Our target was a putative Se/S carrier protein-like domain-containing protein from Enterococcus malodoratus, possibly just one domain of it. Its binding site brought together residues from helices, strands and a loop.

The target sequence was: MQTYGVALFYSTREAMKAEKIAKEAQLAVRIIPTPEKIHASCGFSLKYPLNEEDSLSSLLAEGEIASEGFYHAIQEGLKTEYTLIQKG

The binder was a nanobody, which began as: QVQLQESGGGLVQPGGSLRLSCAASGTDLSEDIVGWYRQAPGKERELVASILTIDQDFYAESVEGRFTISRDNVKNTLYLQMNSLKPEDTAMYYCRDDVYDSWGQGTQVTVSS

In silico complex, binder last:
Amino acid sequence: MQTYGVALFYSTREAMKAEKIAKEAQLAVRIIPTPEKIHASCGFSLKYPLNEEDSLSSLLAEGEIASEGFYHAIQEGLKTEYTLIQKG
Amino acid sequence: QVQLQESGGGLVQPGGSLRLSCAASGTDLSEDIVGWYRQAPGKERELVASILTIDQDFYAESVEGRFTISRDNVKNTLYLQMNSLKPEDTAMYYCRDDVYDSWGQGTQVTVSS
Repeated sequence: MQTYGVALFYSTREAMKAEKIAKEAQLAVRIIPTPEKIHASCGFSLKYPLNEEDSLSSLLAEGEIASEGFYHAIQEGLKTEYTLIQKG
Repeated sequence: QVQLQESGGGLVQPGGSLRLSCAASGTDLSEDIVGWYRQAPGKERELVASILTIDQDFYAESVEGRFTISRDNVKNTLYLQMNSLKPEDTAMYYCRDDVYDSWGQGTQVTVSS
């Protein structure tokens, strides 16, 4: 069983800016294709470790990058369930 | 204006290989998220492979280990090397620049004996 967060953005450019800022702050984030089960404005999102969620949220606010929402993912083998945690 | 032109499709036997090319103008592909999508008859278009960051690529599970995406920044061209092709890889393949939401016209890949 693996768990992680998925942060959504309104555009691919914003997702790229978010990844850059978070990596500069040494967070272990990466861009992924937005999971098909999640309805989103753009096709790419930011995957992050859950223990870094508060840091990521603060960095996005400081950088004035609006997120479209946050989900938690629970992955067991080939099955993943997503739970909306925060709408942007 | 961003323009993308695919080439390299064709008819190939199962187990064969093809290399697709996507020549771009009007943007610098090295600064964009770019990738290959495919659409089989009667199915939705699906992401096959994408270059997300300098050292990060994405592959659909169905093609991982068989397909390789790459980019030549001097030629401003995106490539898809397709090895060990299977009949289920038969589709129209499209190049996309996800930053500008720009699509090429597509190139047909048919895997059949």

With each chain numbered sequentially rather than by an antibody scheme, the target site comprised Thr12, Arg13, Met16, Glu19 and Lys23 in helices, Arg30, Ile31, Pro33 and Phe44 in strands, and Ser11 in a loop. At each step, a script made one or more replacements in the incumbent, the best binder so far. Every structure and verdict came from computation, and no affinity was measured.

We began with Q56R in CDR2, where the binder's glutamine formed a hydrogen bond to the backbone of target Ile31. The replacement was predicted to destabilize the complex severely. No reliable binding geometry emerged, so the cause was uncertain, though perhaps this version of the loop could not accommodate a longer, charged side chain.

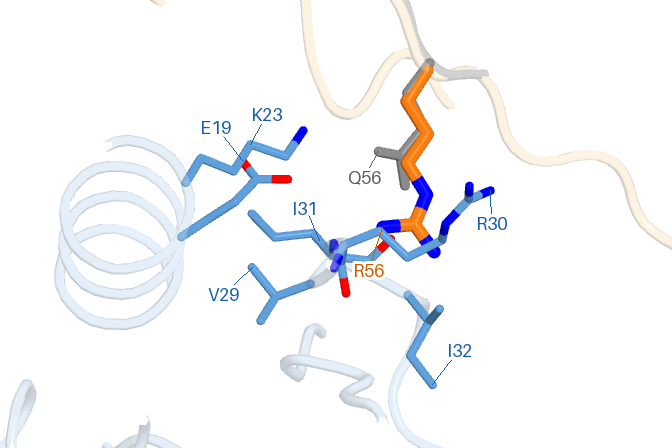
Q56R overlaid on the earlier pose near target Glu19, Lys23, Arg30 and Ile31, with the old side chain gray, the new one orange and target residues blue. Each close-up shows one of several predicted models, with close polar atoms joined by dashes; some don't hold up in repeat predictions, and the text doesn't count them.

Next came Y100F in CDR3, at a tyrosine that only grazed target Arg13. The prediction was essentially unchanged, and the starting design stayed. Phenylalanine grazed the same arginine, suggesting that the hydroxyl had contributed little.

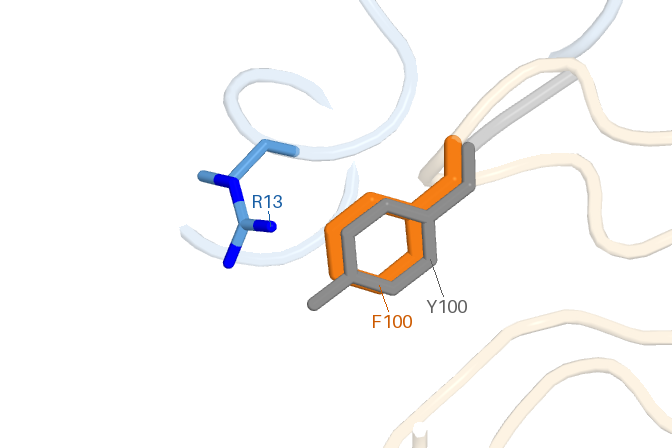
Y100F beside target Arg13.

I33S changed a CDR1 isoleucine nestled among target Thr12, Met16, Ile31 and Phe44. The result was a large predicted loss. The nanobody could no longer be placed with confidence, probably because small, polar serine could not fill that mostly hydrophobic patch.

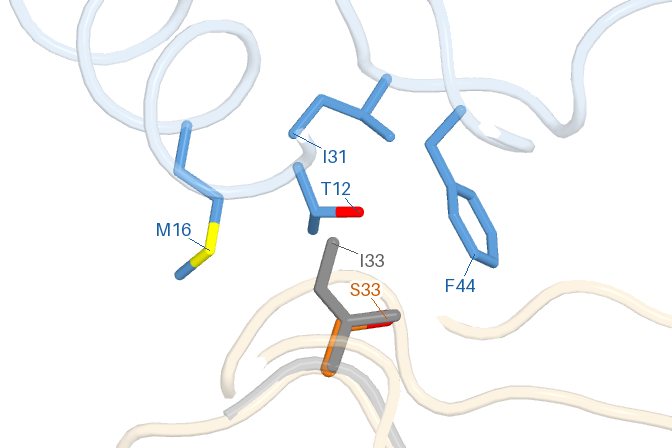
I33S overlaid on the earlier pose, among target Thr12, Met16, Ile31 and Phe44.

Y100E returned to the tyrosine at the edge of target Arg13. This replacement was expected to help, and the variant became the incumbent. Glu100 formed a salt bridge with the arginine, so a complementary charge apparently offered more here than either aromatic ring had.

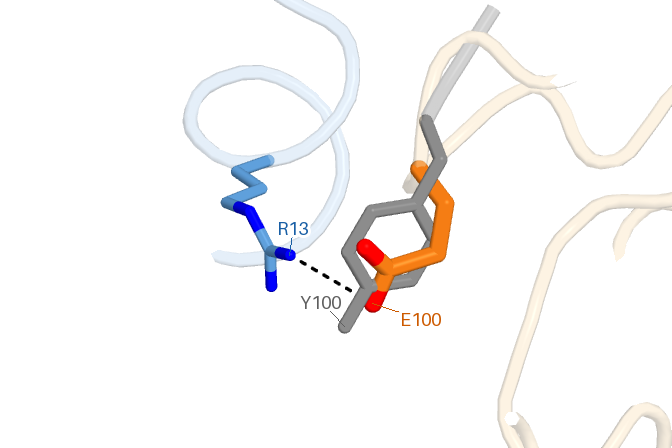
Y100E beside target Arg13.

With Glu100 carried forward, the next step was E31K/L52E/D98A. In CDR1, Glu31 had brushed target Met16; in CDR2, Leu52 had rested against target Ile31 and Phe44; and in CDR3, Asp98 had also leaned on that phenylalanine. Together the replacements were expected to hurt badly, and they gave no trustworthy pose. Putting a charge against hydrophobic residues at position 52 was a plausible cost, but its effect was not isolated.

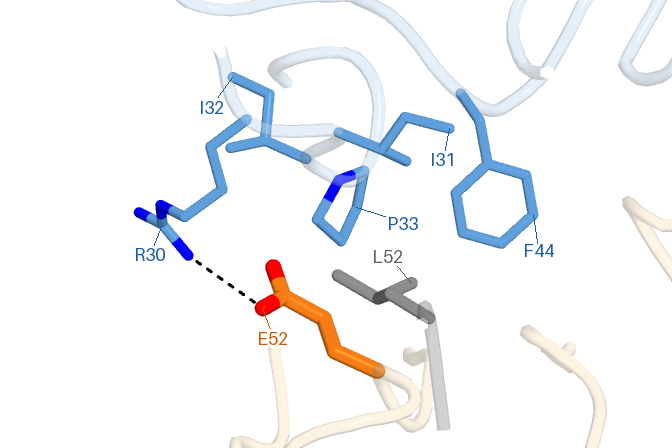
L52E near target Ile31, Pro33 and Phe44.

F58P replaced the CDR2 ring that lay against target Pro33. It brought a predicted loss. The new proline still met Pro33, and binder Ile54 gained packing against target Glu19 and Lys23, while binder Gln56 lost its packing against target Arg30. Proline may have offered too little surface, or reshaped the loop through its constrained backbone.

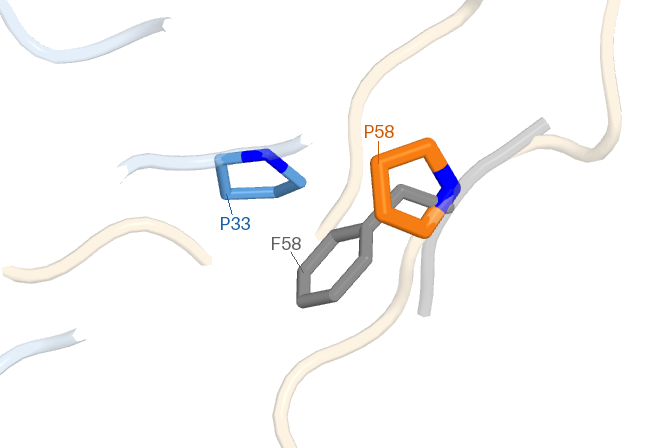
F58P beside target Pro33.

F58I put a branched aliphatic side chain in place of the same ring on target Pro33. This was predicted to destabilize the complex, and the binding geometry was left uncertain. Taken with the proline result, it suggested that the position wanted a flat aromatic face, a common partner for a proline ring.

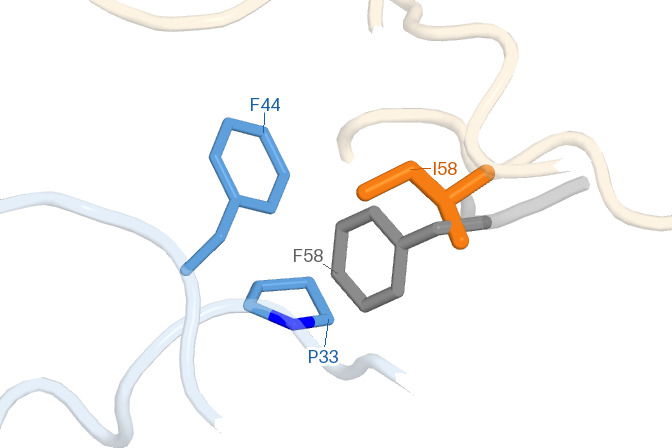
F58I near target Pro33 and Phe44.

Then came L52I/F58Y/V99K. The binder's Leu52 had touched target Ile31 and Phe44, its Phe58 had covered target Pro33, and its Val99, in CDR3, had sat against target Arg13 and Met16. A large predicted loss followed, without a dependable pose. Lysine near the arginine could have been repelled, and isoleucine could have fitted poorly, but the blame could not be divided.

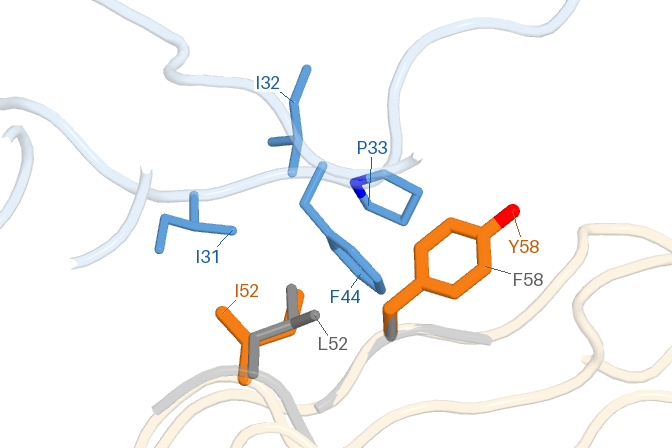
L52I/F58Y overlaid on the earlier pose, near target Ile31, Pro33 and Phe44.

S50L enlarged a CDR2 serine that just reached target Phe44. The replacement was expected to hurt considerably. No convincing arrangement of the two chains remained, and one reading was that the space beside the phenylalanine was too tight for leucine.

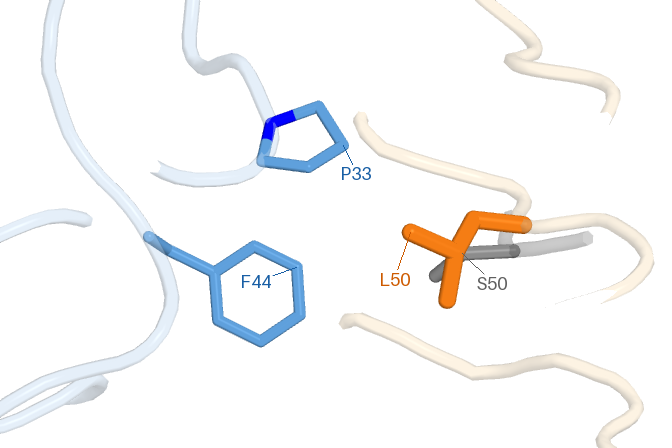
S50L near target Pro33 and Phe44.

L52I/V99K/E100W changed the leucine on target Ile31 and Phe44, the valine on target Arg13 and Met16, and the glutamate paired with that arginine. The combination was predicted to destabilize the complex greatly, leaving its geometry unresolved. Removing an acid and adding a base next to Arg13 probably spoiled the charge match, although the isoleucine may also have mattered.

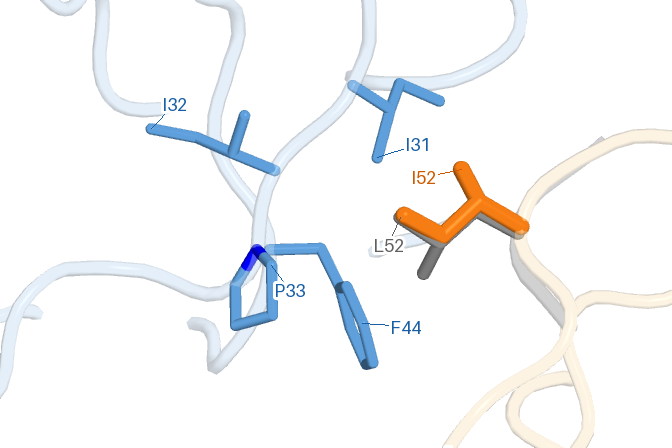
L52I overlaid on the earlier pose, near target Ile31, Pro33 and Phe44.

V99T exchanged a methyl for a hydroxyl on the valine lying against target Arg13 and Met16. Here there was a predicted gain, and Thr99 joined Glu100 in the incumbent. Threonine kept only the packing against Met16, while binder Leu52 stopped packing against target Ile31, and binder Gln56 against target Arg30. Those thinner contacts did not explain the gain, though a similarly shaped, more polar residue may have suited the charged surroundings.

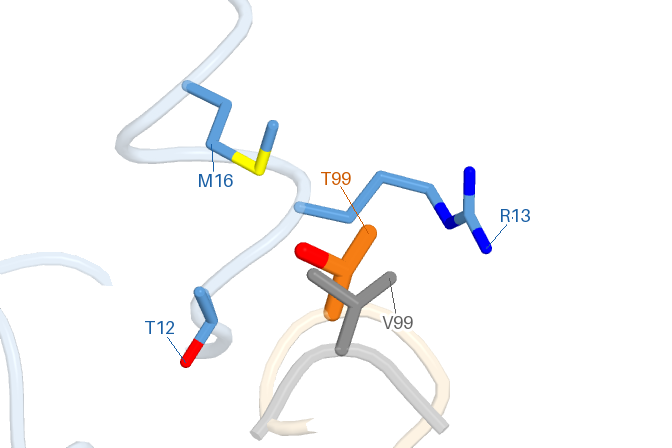
V99T near target Thr12, Arg13 and Met16.

Next door, D98L made a hydrophobic residue of the aspartate resting on target Phe44. The predicted loss was large, and the binder found no well-defined position. Despite its aromatic neighbor, this position seemed to need a polar group, perhaps to support the shape of CDR3.

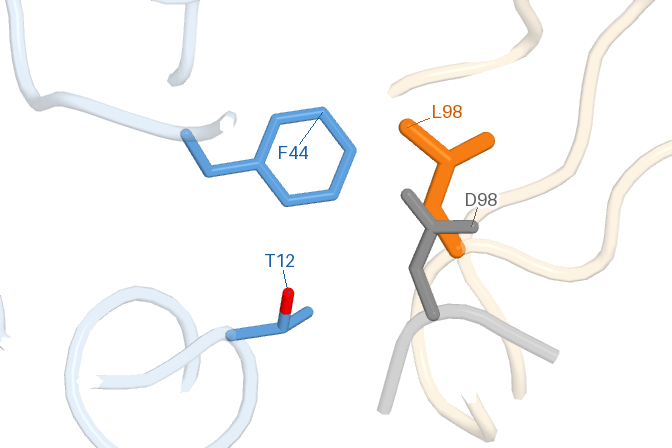
D98L near target Thr12 and Phe44.

The next step, L52I/Q56R/T99Y, involved the leucine on target Phe44, the glutamine now only skimming target Arg30 and Ile31, and the threonine on target Met16. It was expected to hurt severely. With no credible pose to inspect, crowding by tyrosine, altered branching at position 52 and the added charge all remained possible causes.

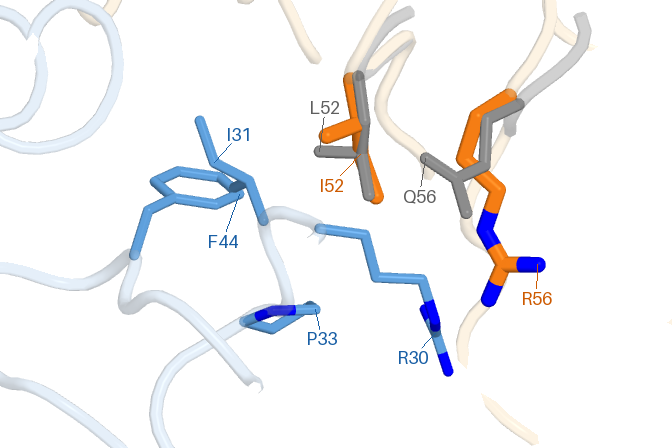
L52I/Q56R overlaid on the earlier pose, near target Arg30, Ile31, Pro33 and Phe44.

I33F/S50N/L52I changed three binder residues around target Phe44. Ser50 had grazed it, Leu52 had pressed against it, and Ile33 had contacted it along with target Thr12, Met16 and Ile31. This set was predicted to destabilize the complex strongly. The new contacts could not be read reliably, but two larger side chains may have overfilled a snug region.

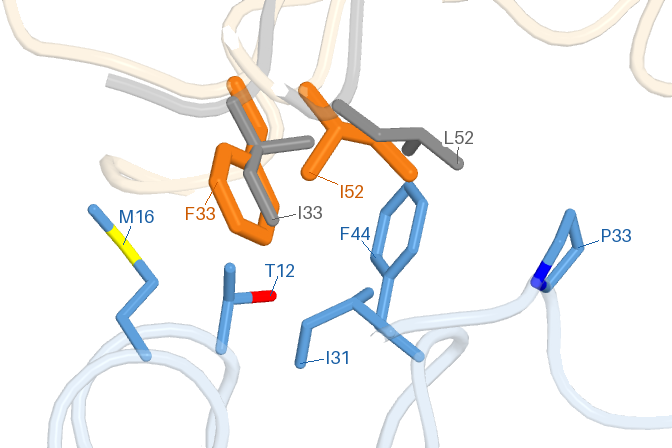
I33F/L52I among target Thr12, Met16, Ile31, Pro33 and Phe44.

T53N/Q56A/F58V lay entirely in CDR2, where the threonine lightly touched target Glu19, the glutamine skimmed target Arg30 and Ile31, and the phenylalanine covered target Pro33. The outcome was a predicted loss. Asn53 kept the faint contact, Ala56 had no consistent partner, and Val58 still met the proline. Losing the aromatic ring was a reasonable suspect, given the earlier single replacements, though not the only one.

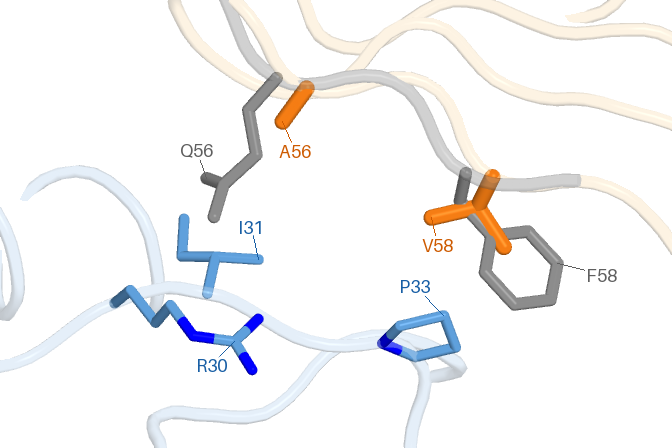
Q56A/F58V near target Arg30, Ile31 and Pro33.

I54D/F58Y/D98N altered a CDR2 isoleucine with no lasting target contact, the ring on target Pro33, and the aspartate on target Phe44. The trio was predicted to stabilize the complex, and all three entered the incumbent. Asp54 formed a salt bridge with target Lys23, although it also approached the like charge of target Glu19. Tyr58 stayed on the proline, and Asn98 kept the phenylalanine contact while adding packing and a backbone hydrogen bond with target Thr12. The binder's unchanged Thr53 now lay against Glu19 and hydrogen-bonded to it. The added polar contacts probably helped, but no single replacement could claim the credit.

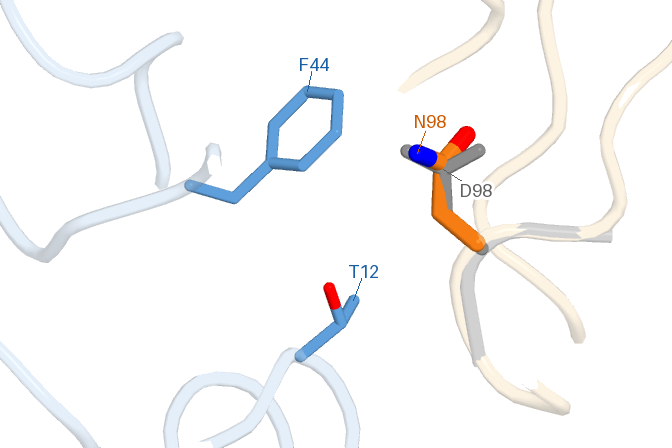
D98N near target Thr12 and Phe44.

L52M put a longer, more flexible chain in place of the leucine on target Phe44. It was expected to hurt. Methionine reached target Ile31, Ile32 and Pro33 as well as Phe44, so the contacts alone did not explain the loss. Ordering a flexible side chain may have cost more than the extra packing returned.

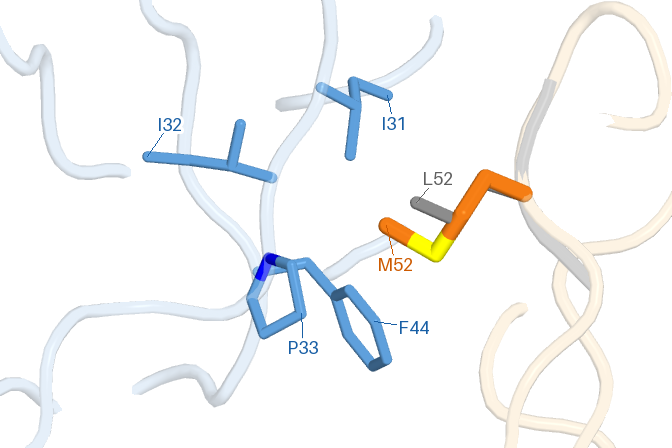
L52M near target Ile31, Ile32, Pro33 and Phe44.

D54P/Y58F/T99I replaced the aspartate paired with target Lys23 and close to target Glu19, the tyrosine on target Pro33, and the threonine on target Met16. What followed was a large predicted loss. Ile99 spread across target Thr12, Arg13 and Met16, Phe58 held the proline, and target Ile31 regained packing from binder Leu52 and a hydrogen bond to its backbone from binder Gln56. However, Pro54 had no stable partner, and binder Thr53 lost its packing and hydrogen bond with Glu19. The lost polar contacts may have outweighed everything gained.

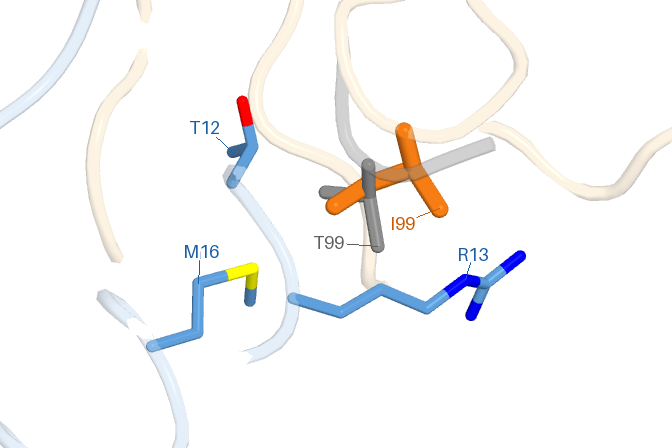
T99I near target Thr12, Arg13 and Met16.

Q56R/D57L/D101E changed the glutamine that by now merely grazed target Arg30, plus two aspartates, in CDR2 and CDR3, that lacked regular target contacts. It produced a predicted gain and became the incumbent. Arg56 formed a salt bridge with target Glu19, lay along target Arg30 and hydrogen-bonded to the backbone of target Ile31, despite the nearby positive charges of Arg30 and target Lys23. Leu57 found no steady partner, and Glu101 just reached target Ser11. Recall that Q56R alone had been a large predicted loss at the start. Binder Asp54, now paired with Lys23, may have made arginine easier to accept, or the accompanying replacements may have mattered; this step could not tell us which.

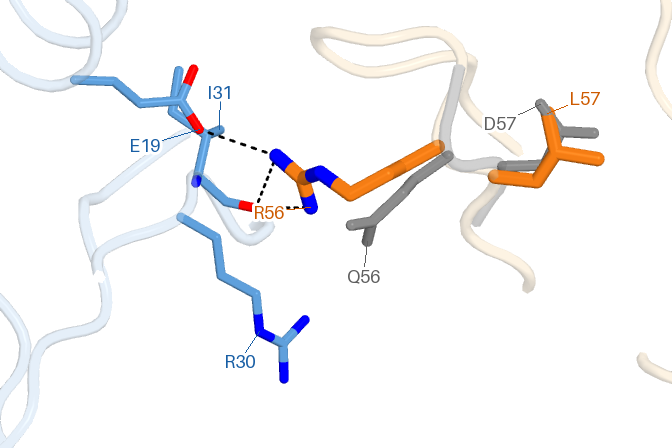
Q56R/D57L near target Glu19, Arg30 and Ile31.

That incumbent was the best design overall, with a confidently modelled interface and a large predicted gain over the start. It carried I54D/Q56R/D57L/F58Y/D98N/V99T/Y100E/D101E.

Its sequence was: QVQLQESGGGLVQPGGSLRLSCAASGTDLSEDIVGWYRQAPGKERELVASILTDDRLYYAESVEGRFTISRDNVKNTLYLQMNSLKPEDTAMYYCRDNTEESWGQGTQVTVSS

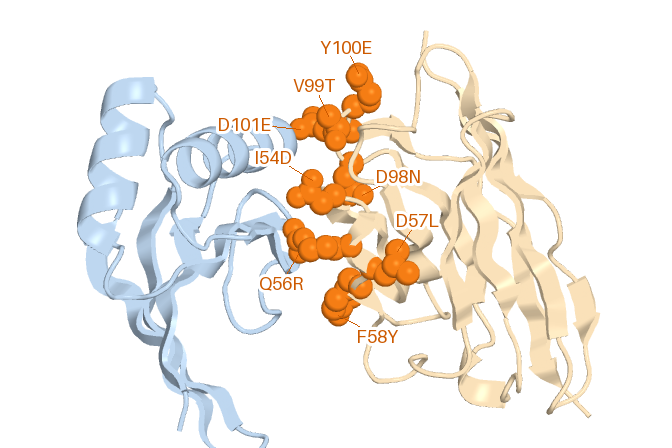
The whole final complex, with the target pale blue, the binder pale orange and side chains that differ from the start shown as orange spheres.

So what did this target want from a binder? The predictions favored a closely fitted hydrophobic center, with binder Ile33 among target Thr12, Met16, Ile31 and Phe44, leucine at position 52 against that phenylalanine, and a small serine at 50 beside it. Over target Pro33 they favored an aromatic ring at binder position 58, alongside framework Leu47, which was never varied.

Around that center, they favored polar partners. The clearest cases, each tested alone, were binder Glu100 for target Arg13 and binder Thr99 against target Met16. Support for the others came only from combinations: the binder's Asn98 at target Thr12 and Phe44, its Asp54 at target Lys23, and its Thr53 and Arg56 at target Glu19, with arginine favored only in the later setting.

The predictions argued against serine at binder position 33, leucine at 50 or 98, methionine at 52, and losing the aromatic ring at 58. Less directly, they also disfavored the other replacements tried at 52, and larger or positively charged residues at 99. Extra hydrophobic contact was no guarantee of a predicted gain, and the favored designs kept the center intact while matching the charges and hydrogen-bonding groups around it.